The target is acyl carrier protein from Alphaproteobacteria.

Target sequence: MTLEEKVFAAFQETFDLAEGTDRGTLVYREFPDWNSIGHMTLVAALETHFDAMLEANDILAMSSFQKAVEIMAKYDVH

Starting minibinder: FSRAFHLMIRILRRLIRQLRELVRAGLAKEEDTRELLALLKDFVDGLKAKGWDKKDKGAGKAVKEFEEVDAEYKA

Here is the predicted structure of the unmutated complex.
Amino acid sequence: MTLEEKVFAAFQETFDLAEGTDRGTLVYREFPDWNSIGHMTLVAALETHFDAMLEANDILAMSSFQKAVEIMAKYDVH
Amino acid sequence: FSRAFHLMIRILRRLIRQLRELVRAGLAKEEDTRELLALLKDFVDGLKAKGWDKKDKGAGKAVKEFEEVDAEYKA
Repeated sequence: MTLEEKVFAAFQETFDLAEGTDRGTLVYREFPDWNSIGHMTLVAALETHFDAMLEANDILAMSSFQKAVEIMAKYDVH
Repeated sequence: FSRAFHLMIRILRRLIRQLRELVRAGLAKEEDTRELLALLKDFVDGLKAKGWDKKDKGAGKAVKEFEEVDAEYKA
């Protein structure tokens, strides 16, 4: 499973996204239900999928799907 | 409440602890500390608006912990 696919799986789980969702629309406070509650739900999904504990700075910086992929690269350990 | 909700609450409590450490280390005025406080406040406000702090003991405990740290931050 690629990094991007793994991250998208967490977004799909959190926001009930269709597979064909335009990932460019996934922006904090712009995408429906991606508010503070949605944000922490997403973080929980990411931690579960990556078996990791995200640093606070990474949680704060995760403002879009693209940023999420960039951030999660360092947690993608085999 | 779901497994995802309880994981979310554990993350909240973890971040509140980190915020407390930053405040007690004298770093309250750093931009990252202010941003963390703002994020956690928004989250706590959301829990309270939905009444979830009254329905789940873990959520209620997290809200209380945040309010204690918020008070330390403002001091």

All structures and binding changes here are computed predictions, not measurements.

## Design 1

Problem: The starting binder is the first template, the best design so far. Its Leu15, in helix 1, touches target Met40, Ala56 and Ile59. Is the swap L15W predicted to be enhancing, neutral or detrimental for affinity?

Solution: Strongly detrimental. No reliable complex emerges, probably because tryptophan is too bulky here.

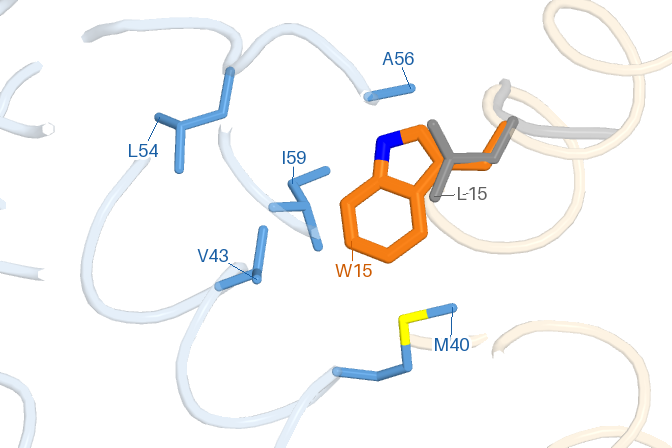
L15W (old side chain gray, new orange) with target Met40, Ala56 and Ile59 (blue). In every panel, a dashed line is a polar contact in that particular model; the text follows the consensus of the predictions, so the two can differ.

## Design 2

Problem: Binder Ile11, in helix 1, meets target Val43, Ala44 and Glu47, beside Leu15's patch. True or false: I11Y+L15F is predicted to favor binding.

Solution: False; it should greatly disfavor binding. The binder's placement becomes uncertain, and either aromatic ring may crowd the interface.

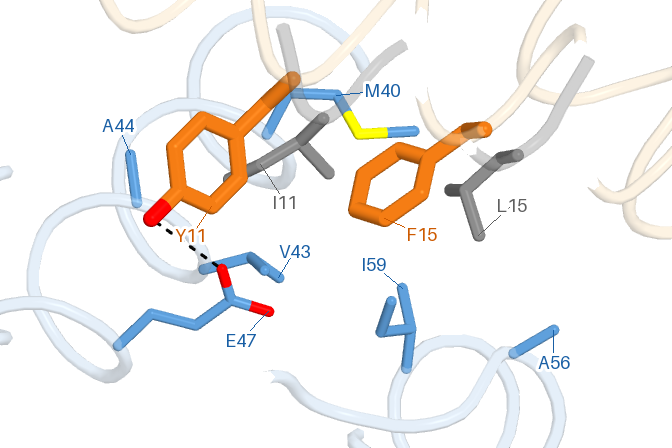
I11Y+L15F with target Met40, Val43, Ala44 and Ile59.

## Design 3

Problem: Binder Glu35, in helix 2, rests against target Leu60. Is the E35L variant predicted to bind worse than the template?

Solution: No, it is about equivalent, and the template stays. Leucine keeps that contact, suggesting the charge matters little.

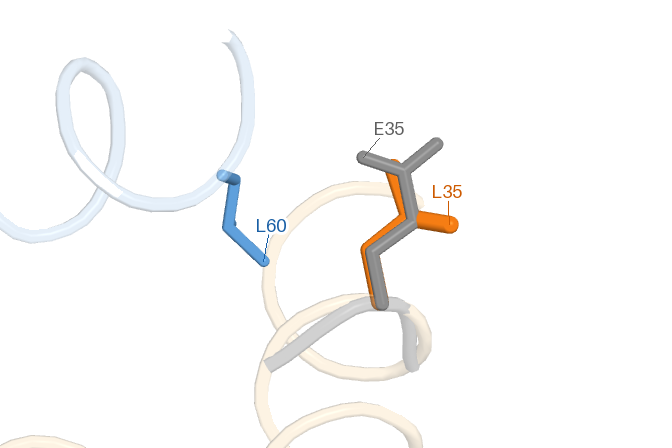
E35L with target Leu60.

## Design 4

Problem: In binder helix 1, Arg3 has no lasting target contact, while Ile11 touches target Val43, Ala44 and Glu47. How would R3Q+I11Y fare against the template?

Solution: Far worse, by prediction. No dependable complex forms. Tyrosine, shared with design 2, is the likelier cause, though it is never tested alone.

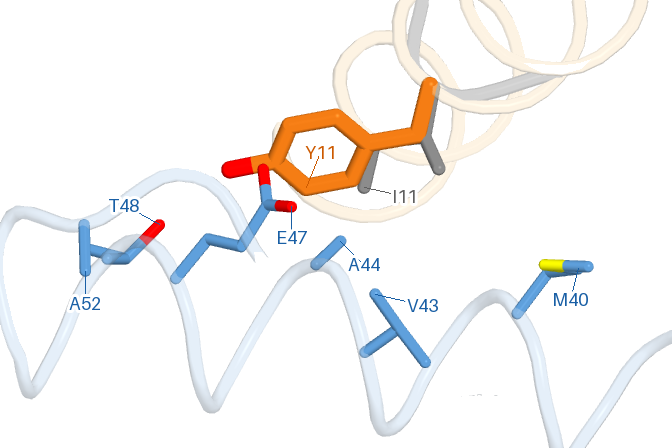
I11Y, overlaid on the template's pose, with target Val43, Ala44 and Glu47.

## Design 5

Problem: Binder Arg14, next to Leu15, forms a salt bridge with target Glu47, touches Met53 and hydrogen-bonds to the Leu54 backbone. What consequence does R14H+L15F have for binding?

Solution: Predicted binding becomes much weaker, with no trustworthy pose. Histidine may fall short of arginine's partners, phenylalanine may be too large, or both.

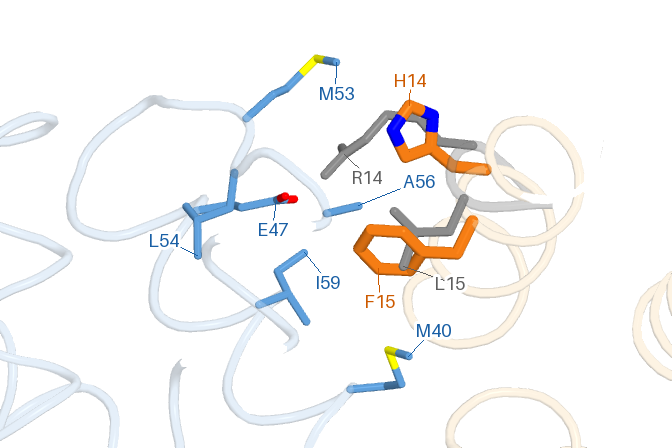
R14H+L15F with target Met40, Glu47, Leu54 and Ile59.

## Design 6

Problem: Binder Asp32, in helix 2, grazes target Asn57 and Leu60, while binder Ile11 meets target Val43, Ala44 and Glu47. Is I11L+D32S bad news for binding?

Solution: No, predicted binding rises, and this becomes the template. Leucine contacts target Met40 and Val43, while serine remains peripheral. Leucine's shape may suit this hydrophobic patch better, but neither swap is isolated.

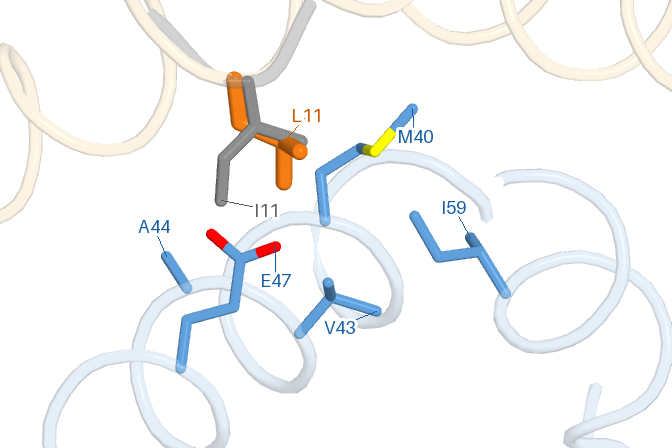
I11L with target Met40, Val43 and Ala44.

## Design 7

Problem: In binder helix 1, Leu7 brushes target Thr48, and Met8 lies against target Met40 and Thr41. Classify the predicted effect of L7W+M8L on affinity: enhancing, neutral or detrimental?

Solution: Detrimental. Tryptophan settles against Thr48 and leucine keeps methionine's partners, but binder Asp42 and Phe43 lose contacts with target Ser36. The binder may shift, loosening helix 2.

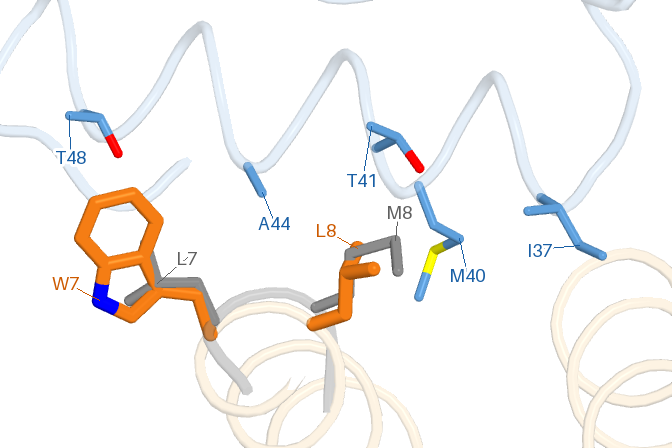
L7W+M8L with target Met40, Thr41 and Thr48.

## Design 8

Problem: Binder Arg14 engages target Glu47, Met53 and Leu54. True or false: R14L is predicted to favor binding.

Solution: False; it should sharply disfavor binding. The binder cannot be placed reliably, likely because leucine supplies neither the salt bridge nor the hydrogen bond.

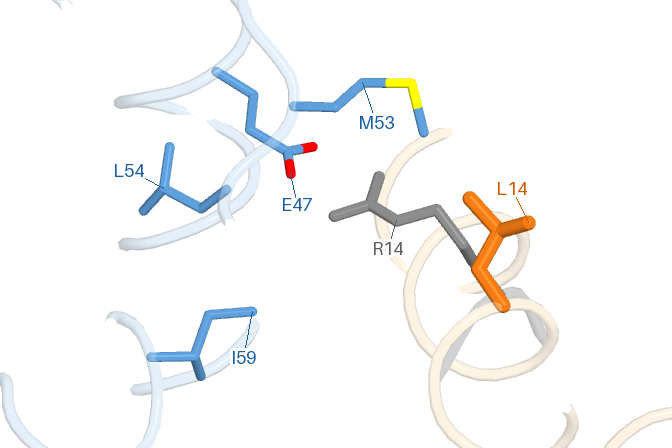
R14L with target Glu47, Met53 and Leu54.

## Design 9

Problem: Binder Glu35 still leans on target Leu60. Is the E35K variant predicted to bind worse than the template?

Solution: No, it is roughly equivalent and is not kept. Lysine also touches Leu60, so this contact probably needs only some side-chain hydrocarbon.

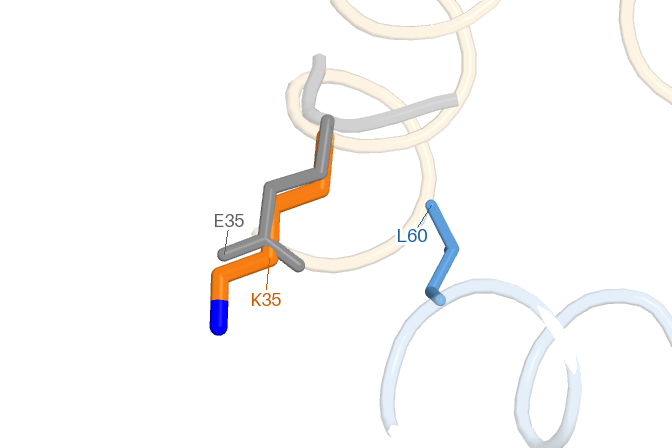
E35K with target Leu60.

## Design 10

Problem: Binder Leu11 contacts target Met40 and Val43, and binder Glu35 meets target Leu60. Were the binder to carry L11F+E35V, how would it fare?

Solution: It is expected to fare far worse than the template, and its pose is uncertain. Position 35 tolerates other swaps, so suspicion falls on phenylalanine's bulk, although valine may also destabilize the helix.

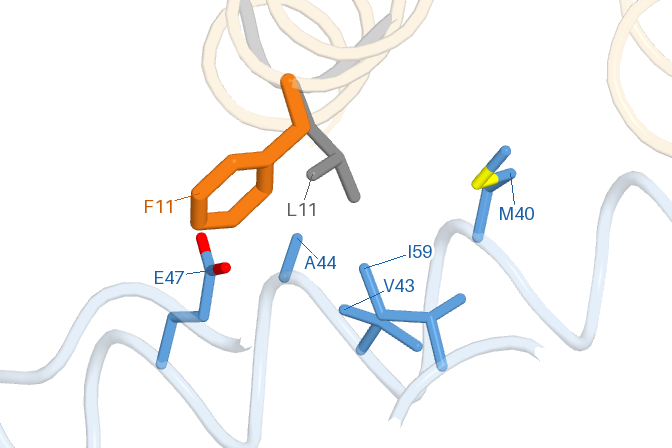
L11F, overlaid on the template's pose, with target Met40 and Val43.

## Design 11

Problem: Binder Asp42, in helix 2, makes a salt bridge with target loop residue Arg29 and a backbone hydrogen bond with target Ser36. What does D42T do to binding?

Solution: Modelled binding becomes much weaker. Threonine touches Ser36 but makes neither bond, which likely explains the drop.

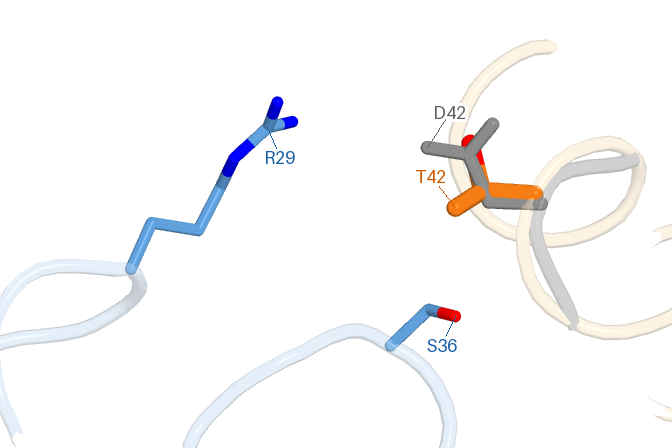
D42T with target Arg29 and Ser36.

## Design 12

Problem: In binder helix 2, Ser32 skims target Asn57 and Leu60, while Leu37 has no consistent target partner. Is S32E+L37H bad news for binding?

Solution: No, computed binding rises, and both swaps join the template. Glutamate touches and hydrogen-bonds to Asn57, while histidine stays off the interface. Glutamate's reach plausibly helps, but the two effects cannot be separated.

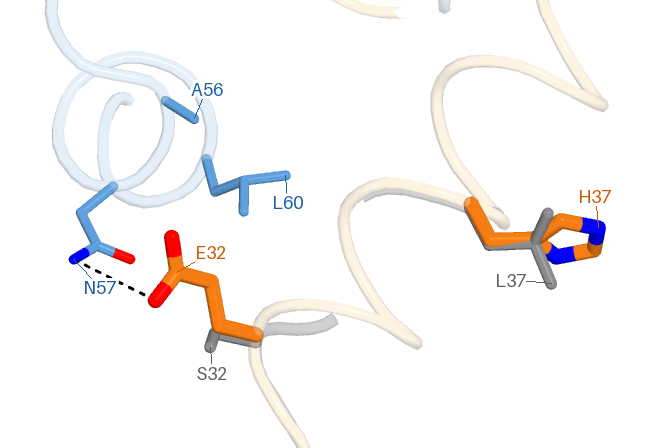
S32E+L37H with target Ala56, Asn57 and Leu60.

## Design 13

Problem: Binder Asp42 still bonds with target Arg29 and Ser36. Is D42A predicted to be enhancing, neutral or detrimental for affinity?

Solution: Detrimental. Alanine keeps the backbone hydrogen bond but loses the salt bridge, suggesting that the charge pair itself contributes.

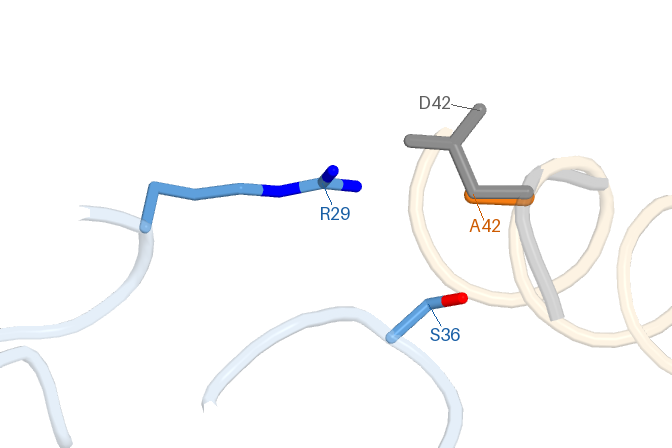
D42A with target Arg29 and Ser36.

## Design 14

Problem: Binder Leu15 touches target Met40 and Ile59, and binder Asp42 holds target Arg29 and Ser36. True or false: L15M+D42E is predicted to favor binding.

Solution: False; it should strongly disfavor binding. Methionine keeps leucine's partners, and glutamate retains the salt bridge but loses the Ser36 bond. These modest changes do not fully explain the drop.

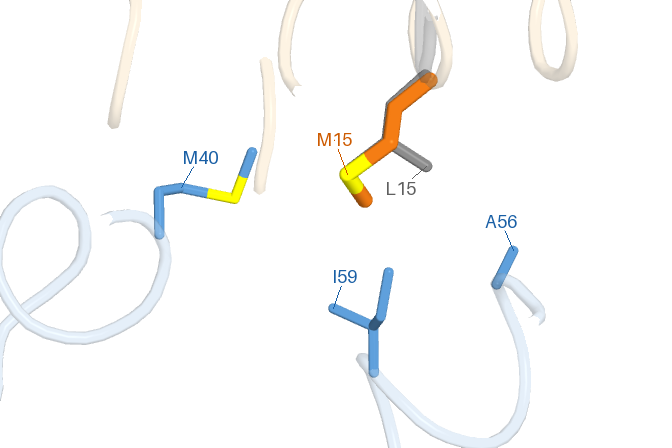
L15M with target Met40, Ala56 and Ile59.

## Design 15

Problem: Binder Leu11 meets target Met40, Val43 and Ala44, and binder Arg14 engages target Glu47, Met53 and Leu54. Is L11I+R14H predicted to bind worse than the template?

Solution: Yes, far worse. Isoleucine trades Met40 for Glu47, and histidine finds no stable partner. Binder Arg10 takes over the Glu47 salt bridge, apparently without making up the losses.

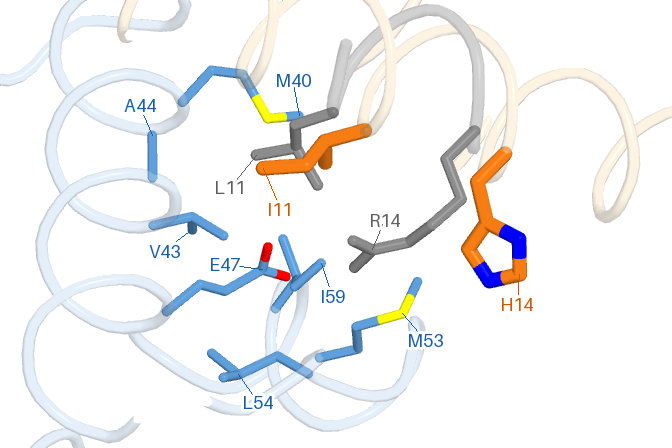
L11I+R14H with target Met40, Val43, Glu47 and Leu54.

## Design 16

Problem: Binder Met8 contacts target Met40 and Thr41, and binder Asp42 bonds with target Arg29 and Ser36. How would M8Q+D42A fare against the template?

Solution: It is predicted to fare far worse. Glutamine hydrogen-bonds to Thr41 but leaves Met40, and alanine only grazes Ser36. The drop exceeds that of D42A alone, suggesting that methionine's hydrophobic contact matters too.

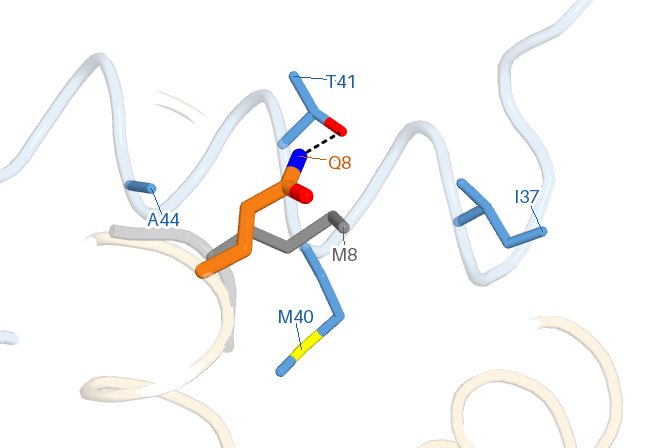
M8Q with target Met40 and Thr41.

## Design 17

Problem: Binder Leu11 sits against target Met40, Val43 and Ala44, and binder Lys50, in helix 2, against target Ile37. What consequence does L11F+K50R have for binding?

Solution: Predicted binding becomes much weaker, with no credible complex. As in design 10, phenylalanine may overfill the site, though arginine could contribute.

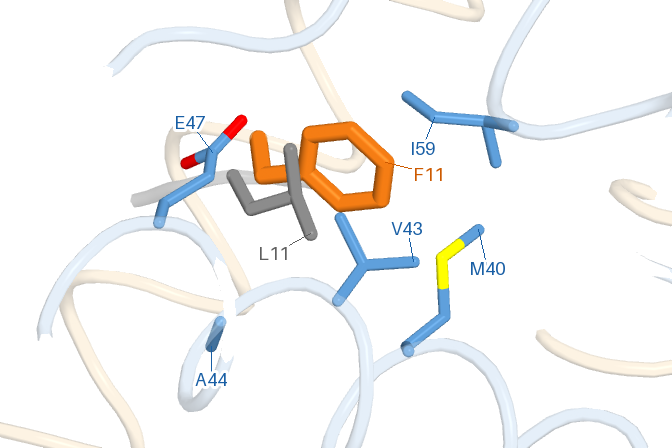
L11F with target Met40, Val43 and Ala44.

## Design 18

Problem: Binder Phe43, in helix 2, covers target Ser36, Ile37 and Met40. Is F43T bad news for binding?

Solution: No, predicted binding rises greatly, and the swap is kept. Threonine makes a backbone hydrogen bond with Ser36 and touches Met40, which binder Leu12 and Leu39 now also reach. The smaller side chain may let both helices sit closer to the target.

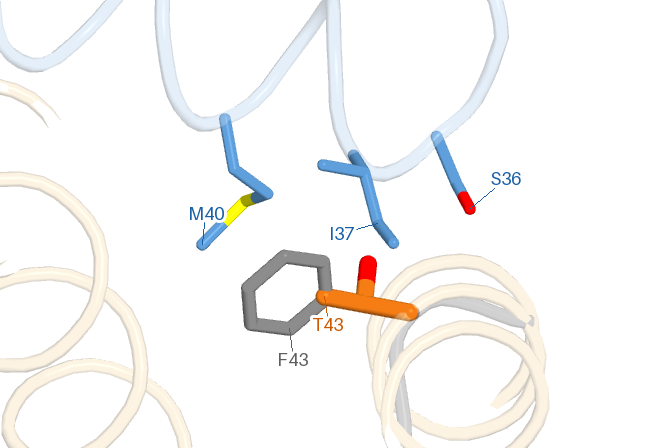
F43T with target Ser36, Ile37 and Met40.

## What the target wants

Design 18 is the best overall. It carries I11L+D32E+L37H+F43T relative to the start and is predicted to bind far better, with a confidently modelled interface.

Final sequence: FSRAFHLMIRLLRRLIRQLRELVRAGLAKEEETRELHALLKDTVDGLKAKGWDKKDKGAGKAVKEFEEVDAEYKA

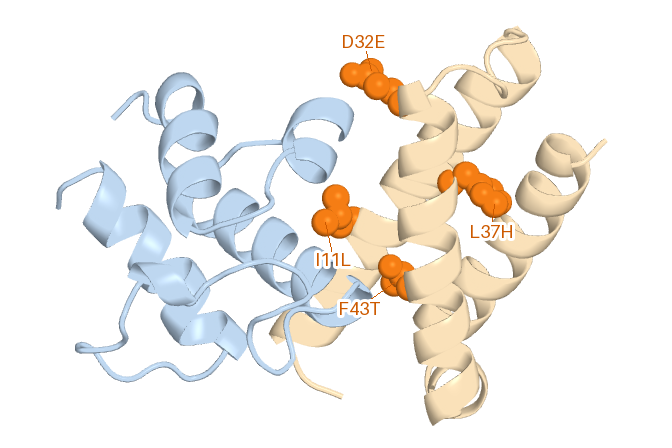
The final complex, with the target pale blue, the binder pale orange and side chains that differ from the start as orange spheres.

The predictions favor medium-sized hydrophobic side chains around target Met40, supplied by binder Met8, Leu11, Leu12, Leu15 and Leu39, with a compact threonine at position 43. Two charged anchors flank this core: binder Arg14 engages target Glu47 and the Leu54 backbone, and binder Asp42 engages target Arg29 and Ser36. Glutamate at binder position 32 may help by reaching target Asn57, while position 35 accepts glutamate, leucine or lysine.

The predictions argue against replacing either anchor, placing aromatic rings at binder position 11 or 15, or making position 8 polar, although the evidence at 8 and 11 comes only from paired swaps.